# Substitutions in a minibinder against EngB

The target is the probable GTP-binding protein EngB from Rhodopseudomonas palustris. Its binding site spans strands and neighbouring loops that mix aromatic, aliphatic and polar residues.

Target sequence: MTDAINPTLIERGRKVFAGDWHFIWASPSIETLPPMAGIEVAFAGRSNVGKSSLINALTGRNALARTSNTPGRTQELIFFDGPTDAGLRLVDMPGYGYAAASKAKVASWTSLIHKFLQGRATLARVYVLIDGRHGLKDVDLDILKTLDKSAVSYQIVFTKADQVKAAELEQRIAATKTVLAKHPAAFPELLMTSSRTGAGMPELRAAMIRLLDERGA

Starting minibinder, 65 residues: MKSLREELIESLVEYYLKRSPWTREQLRRILSGMSDEELAYFAEVQKRYIDDDPVERAFRKFKNR

The two are predicted to dock like this:
Amino acid sequence: MTDAINPTLIERGRKVFAGDWHFIWASPSIETLPPMAGIEVAFAGRSNVGKSSLINALTGRNALARTSNTPGRTQELIFFDGPTDAGLRLVDMPGYGYAAASKAKVASWTSLIHKFLQGRATLARVYVLIDGRHGLKDVDLDILKTLDKSAVSYQIVFTKADQVKAAELEQRIAATKTVLAKHPAAFPELLMTSSRTGAGMPELRAAMIRLLDERGA
Amino acid sequence: MKSLREELIESLVEYYLKRSPWTREQLRRILSGMSDEELAYFAEVQKRYIDDDPVERAFRKFKNR
């Protein structure tokens, strides 16, 4: 469910994300995080959910975010800054797996998020990306429990919404809201996006601008 | 005369000073806190995203020491 779109937030989001977004830091482990500055938002999701494509569509960049393919190193955190006055940093978190075969990745991701949250006062929200064609899976629910236990605010973002018929998407939204009612750290609004068509990007940008306003950035 | 480790750290510091809100002291603190193995891997990861001749040269020297 989405409240009425605020045109001022939409336009501010457009301006901020039209600016110069660039790579600033890659942390191979939690021990090598960059100094804190501004407000950070992170992107989490199962492998292949379209996280890199979403970040690139959000920032209007062709290849800003890339999938990590370094064997044995699944905990790289990638940081991107925008224009000098944006006050917003994007954090691309390692993908977590799916299905039961991904339990080791979930445990590694859980350890990462706990450590990342300790002392990272700048982290304001995690955007949890869910493939709109599939909805929440068990591994996603495990990640949400971890975020709830850590009291980290998160918001669900459906990806690939252009590949889902309207009636099916409505059913998936309703089912997801029912699940989220039991999750105390979940932001109540869901966002529906397609990096392919650009749908939902203005709304996602506006959500981040609202978050900046709420945090006094 | 700078060690190869110091040369690599300084090349990374100079690169990031131009593109980040961080101070020289903040950058040195983080980079100097890494072991040689951590620094080599950190630099290798940065190189996937940056294209900077001084960093590339310093990294090659450090890896080949």

All structures and binding effects here are computed, and only experiments could confirm them. Each trial alters the parent, meaning the best design so far, and substituted residues always belong to the binder.

## Tyrosine 49 to leucine

How does leucine at position 49 affect binding? Unfavourably: predicted binding suffers. In helix 3, Tyr49 rests against the target's Phe23, Arg66 and Ile78. The variant cannot be placed reliably, so leucine's contacts are unknown, but it may fail to replace the broad ring.

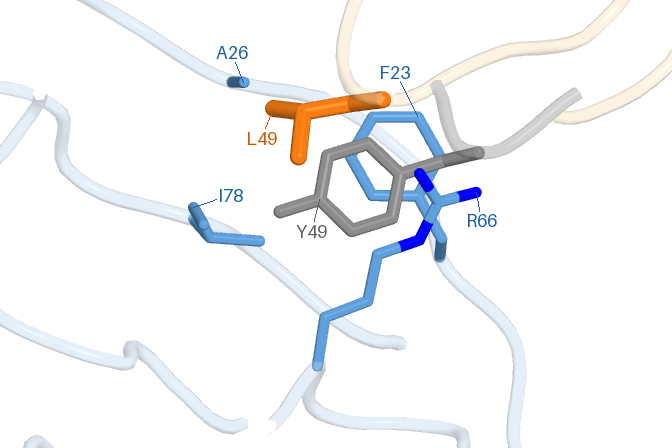
Tyrosine 49 (gray) to leucine (orange), with target Phe23, Arg66 and Ile78 in blue. Each close-up shows one of several predicted models, with close polar atoms joined by dashes; the discussion ignores those that don't recur across predictions.

## Leucine 27 to glutamine and isoleucine 30 to tryptophan

Is this pair predicted to improve on the parent? No, it is a step backward. Both original helix 2 residues touch target Trp25, and Ile30 also meets target Pro35. No dependable complex emerges. Added polarity or added bulk could disturb this nonpolar patch, but the trial cannot separate them.

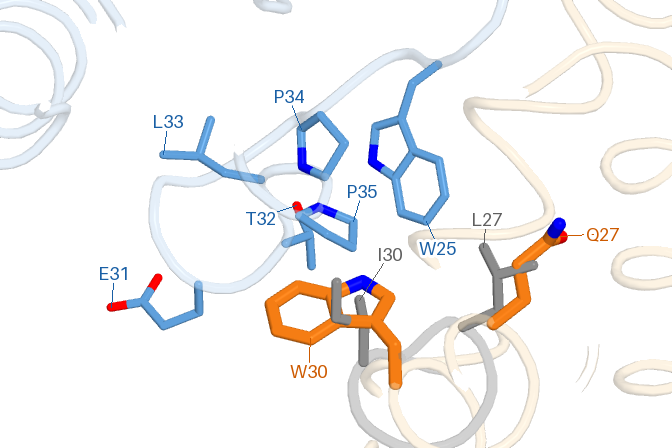
Leucine 27 to glutamine and isoleucine 30 to tryptophan, with target Trp25 and Pro35.

## Glutamine 46 to asparagine

True or false: asparagine here weakens binding? False, predicted binding becomes much stronger, and this design becomes the parent. In helix 3, either amide touches target Ala26 and hydrogen-bonds to its backbone. Elsewhere, binder Leu27 loses target Trp25, and binder Tyr41 loses target Arg73 and Glu76. The shorter side chain may hold its bond more economically, but the contacts do not explain the gain.

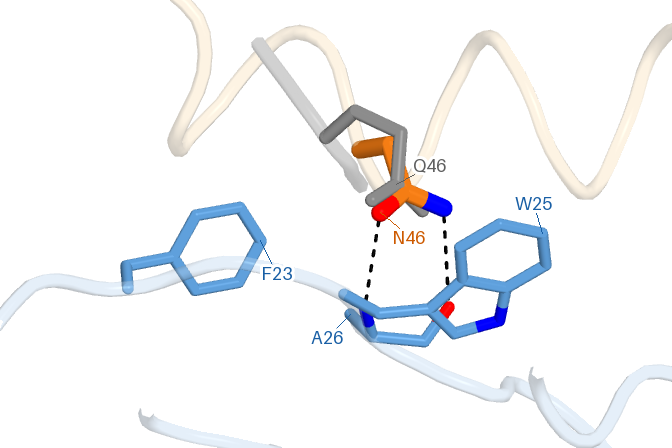
Glutamine 46 to asparagine, with target Phe23, Trp25 and Ala26.

## Tryptophan 22 to tyrosine

True or false: tyrosine here changes binding very little? False; predicted binding deteriorates. From a binder loop, Trp22 contacts target Ile24, Trp25, Pro34, Pro35 and Arg89, and hydrogen-bonds to the Pro35 backbone. Tyrosine keeps much of this, but loses Ile24 and trades packing against Arg89 for a hydrogen bond, apparently a poor exchange.

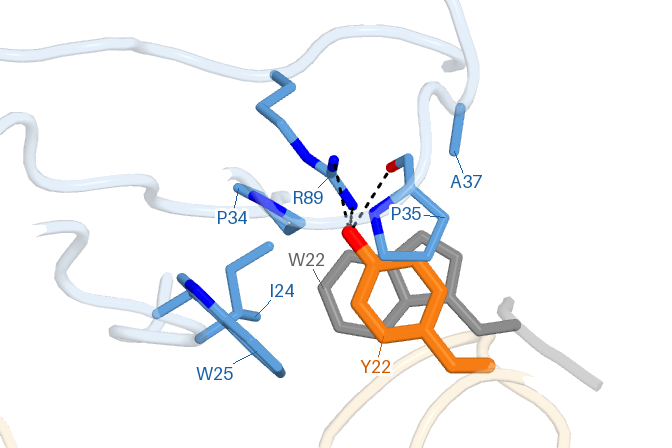
Tryptophan 22 to tyrosine, with target Ile24, Pro35 and Arg89.

## Glutamine 26 to phenylalanine and tyrosine 41 to histidine

Is the binder improved by this pair? It appears not; predicted binding worsens sharply. In the parent, Gln26 in helix 2 meets target Pro35, and Tyr41 in helix 3 meets target Pro28. The variant's placement is too uncertain to interpret, and neither substitution can be blamed alone.

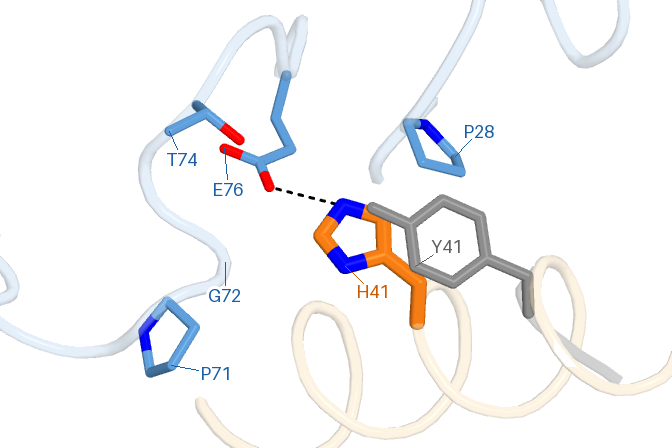
Tyrosine 41 to histidine, with target Pro28, Thr74 and Glu76.

## Tryptophan 22 to aspartate

What effect does aspartate have here? An unfavourable one: modelled binding suffers. Of tryptophan's target partners, only Pro35 remains, without the backbone hydrogen bond. A short, charged side chain probably cannot cover this largely nonpolar surface.

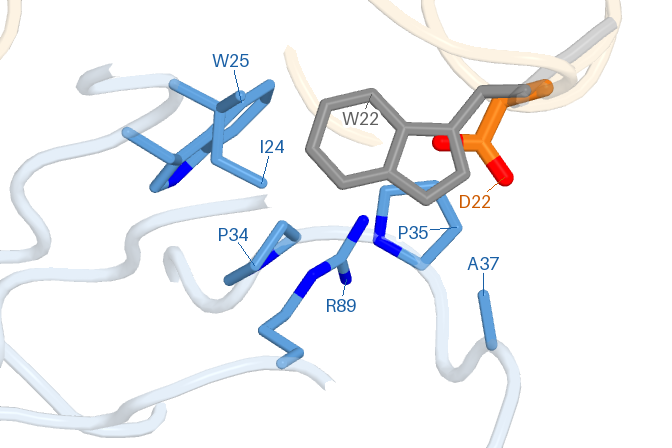
Tryptophan 22 to aspartate, with target Trp25, Pro35 and Arg89.

## Arginine 19 to glutamate

Is this charge reversal predicted to be an improvement? No, it is a setback. Arg19 in helix 1 only grazes target His22, Ile24 and Asp81, and glutamate brushes just the first two. A negative charge near Asp81 may be unwelcome, though such faint contacts are thin evidence.

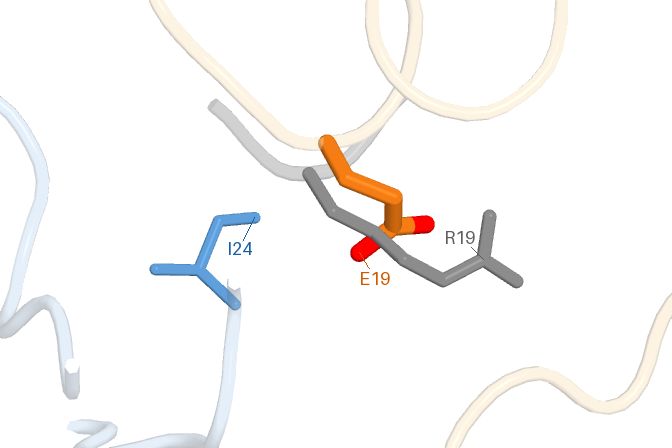
Arginine 19 to glutamate, with target Ile24.

## Isoleucine 30 to threonine

True or false: threonine here makes a weaker binder? False, it is predicted to bind more strongly, and Thr30 is carried forward. This helix 2 position keeps target Trp25 and Pro35 and adds Pro34. Binder Phe42 gains target Thr32, while binder Glu38 meets target Glu31 despite their like charges. The smaller side chain may let the binder settle closer to this loop.

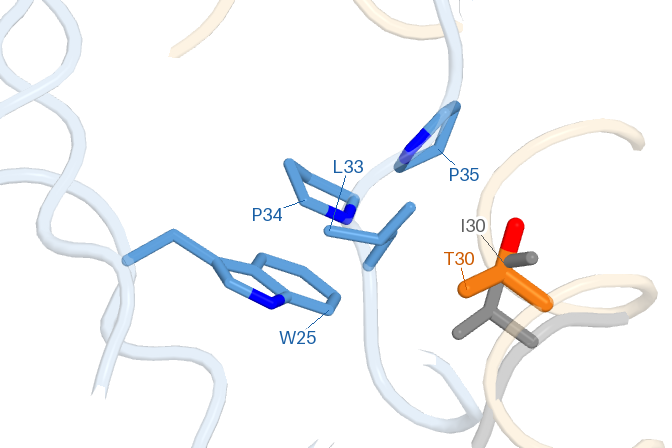
Isoleucine 30 to threonine, with target Trp25, Pro34 and Pro35.

## Tyrosine 16 to phenylalanine

True or false: removing this hydroxyl hardly changes binding? False; computed binding deteriorates greatly. Tyr16 in helix 1 lies against target Ile24 and Trp25, whereas phenylalanine meets Phe23 and Trp25. Binder Glu38 and Phe42 also lose their packing against target Glu31 and Thr32. The hydroxyl may help keep the binder aligned along the strand.

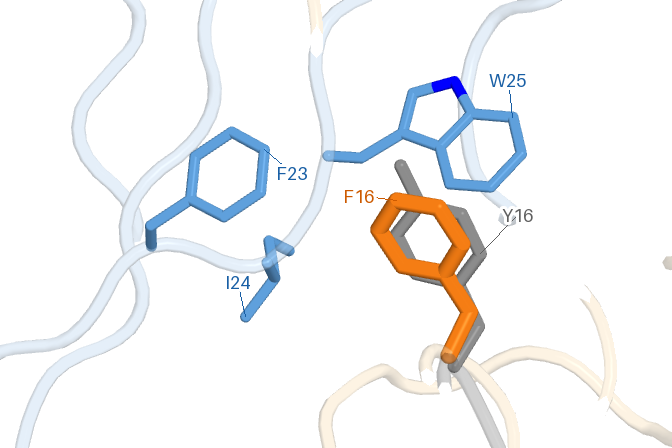
Tyrosine 16 to phenylalanine, with the old binder overlaid on the new pose beside target Phe23, Ile24 and Trp25.

## Glycine 33 to arginine

Is the binder improved by arginine here? It appears not; predicted binding is about the same, and the parent stays. Neither residue at this helix 2 position touches the target consistently. Binder Tyr41 gains contact with target Arg73, and binder Arg48 a hydrogen bond to target Thr70, without evident benefit.

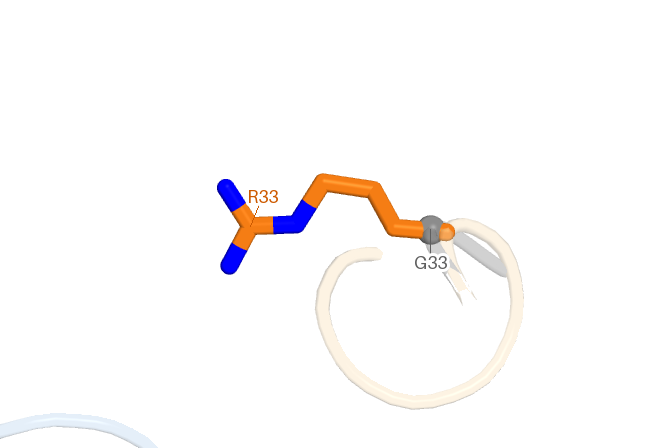
Glycine 33 to arginine, with no target residue near enough to draw.

## Tryptophan 22 to phenylalanine

What is the effect of phenylalanine here? It is neutral: predicted binding is essentially unaltered, and the parent keeps Trp22. Phenylalanine retains all of tryptophan's packing partners and adds target Ala37, but lacks the hydrogen bond to Pro35. This suggests that aromatic coverage matters more than that bond.

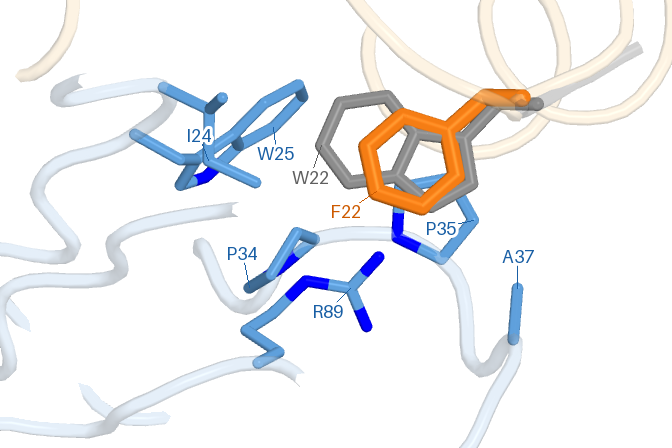
Tryptophan 22 to phenylalanine, with target Ile24, Pro35, Ala37 and Arg89.

## Tryptophan 22 to isoleucine

Is the isoleucine variant predicted to surpass the parent? No, it is a large step backward. Isoleucine touches only target Pro35, giving up Ile24, Trp25, Pro34, Arg89 and the backbone hydrogen bond. Hydrophobicity seems insufficient without the reach of a flat ring.

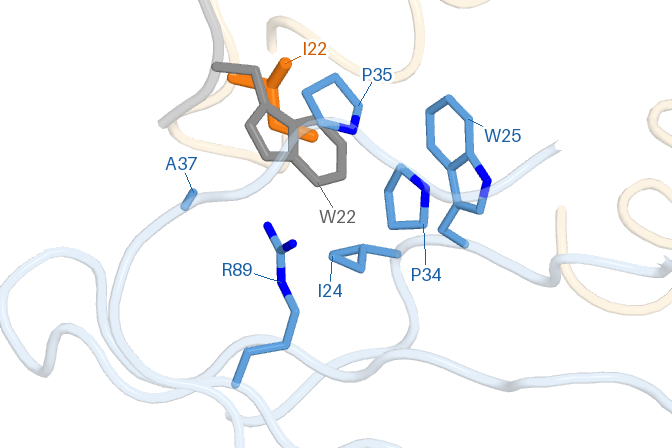
Tryptophan 22 to isoleucine, with target Ile24, Trp25 and Pro35.

## Glutamate 38 to tyrosine and phenylalanine 42 to tyrosine

True or false: this pair weakens binding? False, modelled binding strengthens, and both substitutions join the parent. In helix 3, Tyr38 replaces a negative charge beside target Glu31 with a ring spanning Ser29, Glu31 and Thr32. Tyr42 keeps phenylalanine's contacts with target Trp25 and Thr32, and binder Tyr16 gains a hydrogen bond to the target's Ile24 backbone. Reduced repulsion and wider coverage plausibly help, though neither substitution is tested alone.

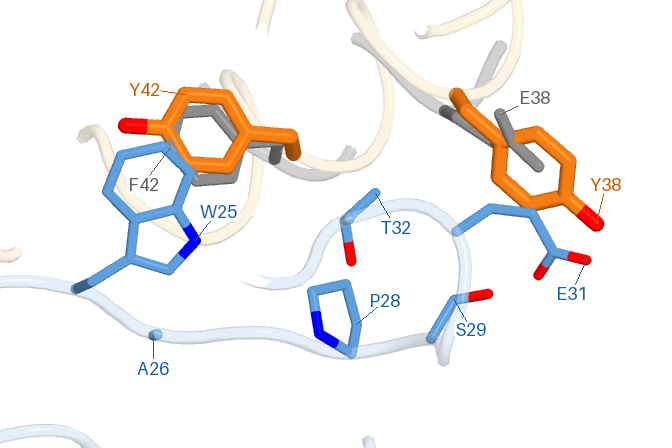
Glutamate 38 to tyrosine and phenylalanine 42 to tyrosine, with target Trp25, Ser29, Glu31 and Thr32.

## Tyrosine 38 to glutamate and tyrosine 42 to asparagine

True or false: this pair makes little difference? False; predicted binding deteriorates severely. Glu38 keeps only target Thr32, while Asn42 loses Thr32 and merely skims target Trp25. Binder Tyr16 also loses its hydrogen bond to the target backbone. Removing both rings probably leaves this patch poorly covered, but their separate shares are unknown.

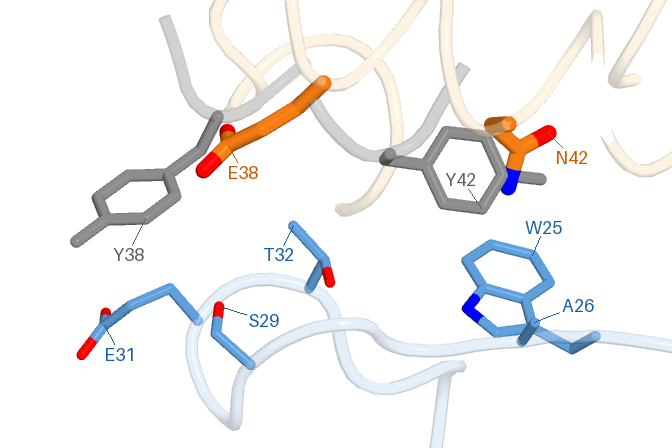
Tyrosine 38 to glutamate and tyrosine 42 to asparagine, with target Trp25, Glu31 and Thr32.

## Tryptophan 22 to valine

Is the binder improved by valine here? It appears not; computed binding is far worse. Like isoleucine, valine reaches only target Pro35, again suggesting that a small branched side chain cannot replace a ring. A new hydrogen bond from binder Gln26 to the target's Met36 backbone does not make up the loss.

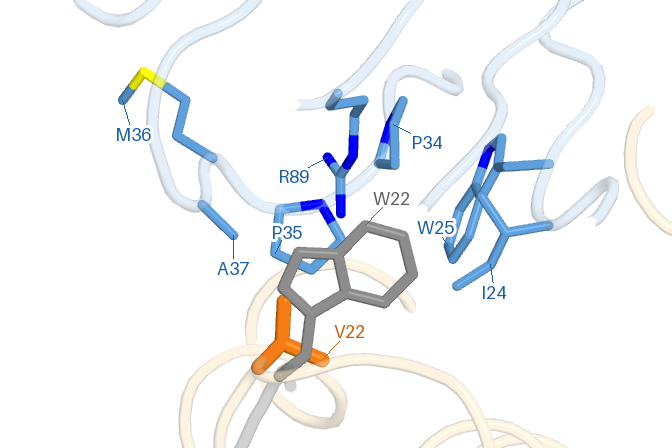
Tryptophan 22 to valine, with target Trp25, Pro35 and Met36.

## Tyrosine 49 to phenylalanine

How does phenylalanine at position 49 affect binding? Very unfavourably: predicted binding suffers greatly. In this parent, Tyr49 sits against target Phe23 and Ala26. Without the hydroxyl, the binder has no trustworthy placement. Tyr49 shows no hydrogen bond to the target, so its contacts leave this loss unexplained.

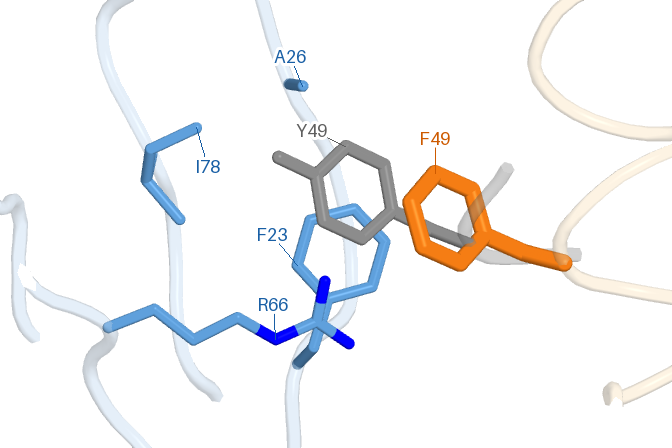
Tyrosine 49 to phenylalanine, overlaid on the parent's pose beside target Phe23 and Ala26.

## Tyrosine 49 to lysine

Is the lysine variant predicted to improve on the parent? No, it falls far behind. A flexible, charged chain may be a poor partner for target Phe23 and Ala26, where tyrosine's ring rests, but the modelled complex is too uncertain to show lysine's contacts.

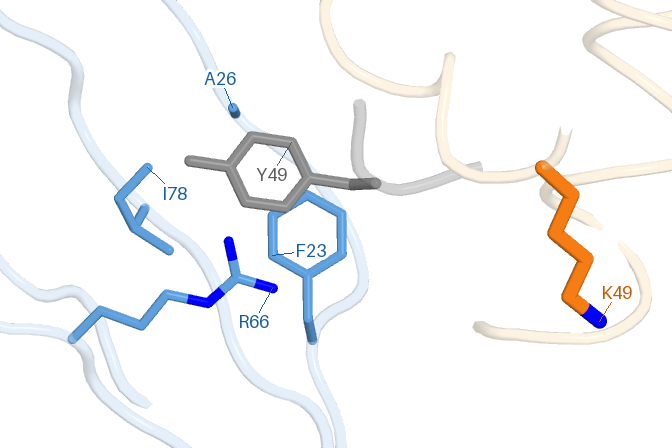
Tyrosine 49 to lysine, overlaid on the parent's pose beside target Phe23, Ala26 and Arg66.

## The resulting design

The best design combines isoleucine 30 to threonine, glutamate 38 to tyrosine, phenylalanine 42 to tyrosine and glutamine 46 to asparagine. It is predicted to bind far better than the start, with a confidently modelled interface.

Final sequence: MKSLREELIESLVEYYLKRSPWTREQLRRTLSGMSDEYLAYYAEVNKRYIDDDPVERAFRKFKNR

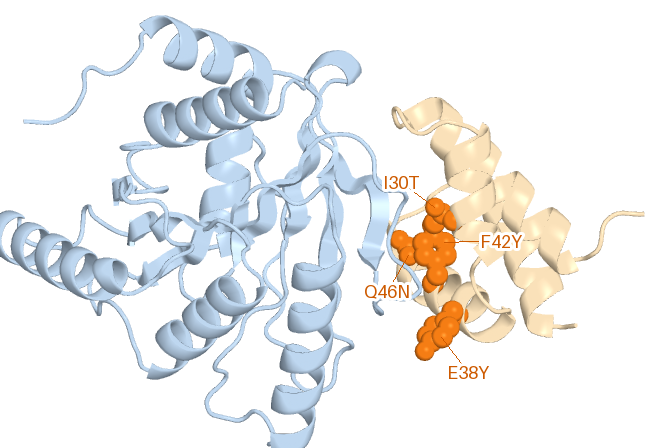
The whole final complex, with the target pale blue, the binder pale orange and side chains that differ from the start as orange spheres.

## What EngB wants from a binder

The predictions favour covering the target's strand from Phe23 to Ala26 and the adjoining loop through Pro35. At binder position 22, they prefer tryptophan or phenylalanine, which reach both strand and loop. Tyrosine and aspartate fare worse there, and isoleucine and valine fall far below their parents.

Along the strand, they favour binder Tyr16 and Asn46, both hydrogen-bonded to the target backbone, and Tyr49 against target Phe23. Even phenylalanine is a costly replacement for either tyrosine, and leucine and lysine also do poorly at 49.

Toward the loop, they favour a compact threonine at binder position 30 and tyrosines together at 38 and 42. They discourage glutamate at 19 and, less certainly, negative charge beside target Glu31. Binder Gln26, Leu27 and Tyr41 seem worth keeping, although that evidence comes only from paired substitutions.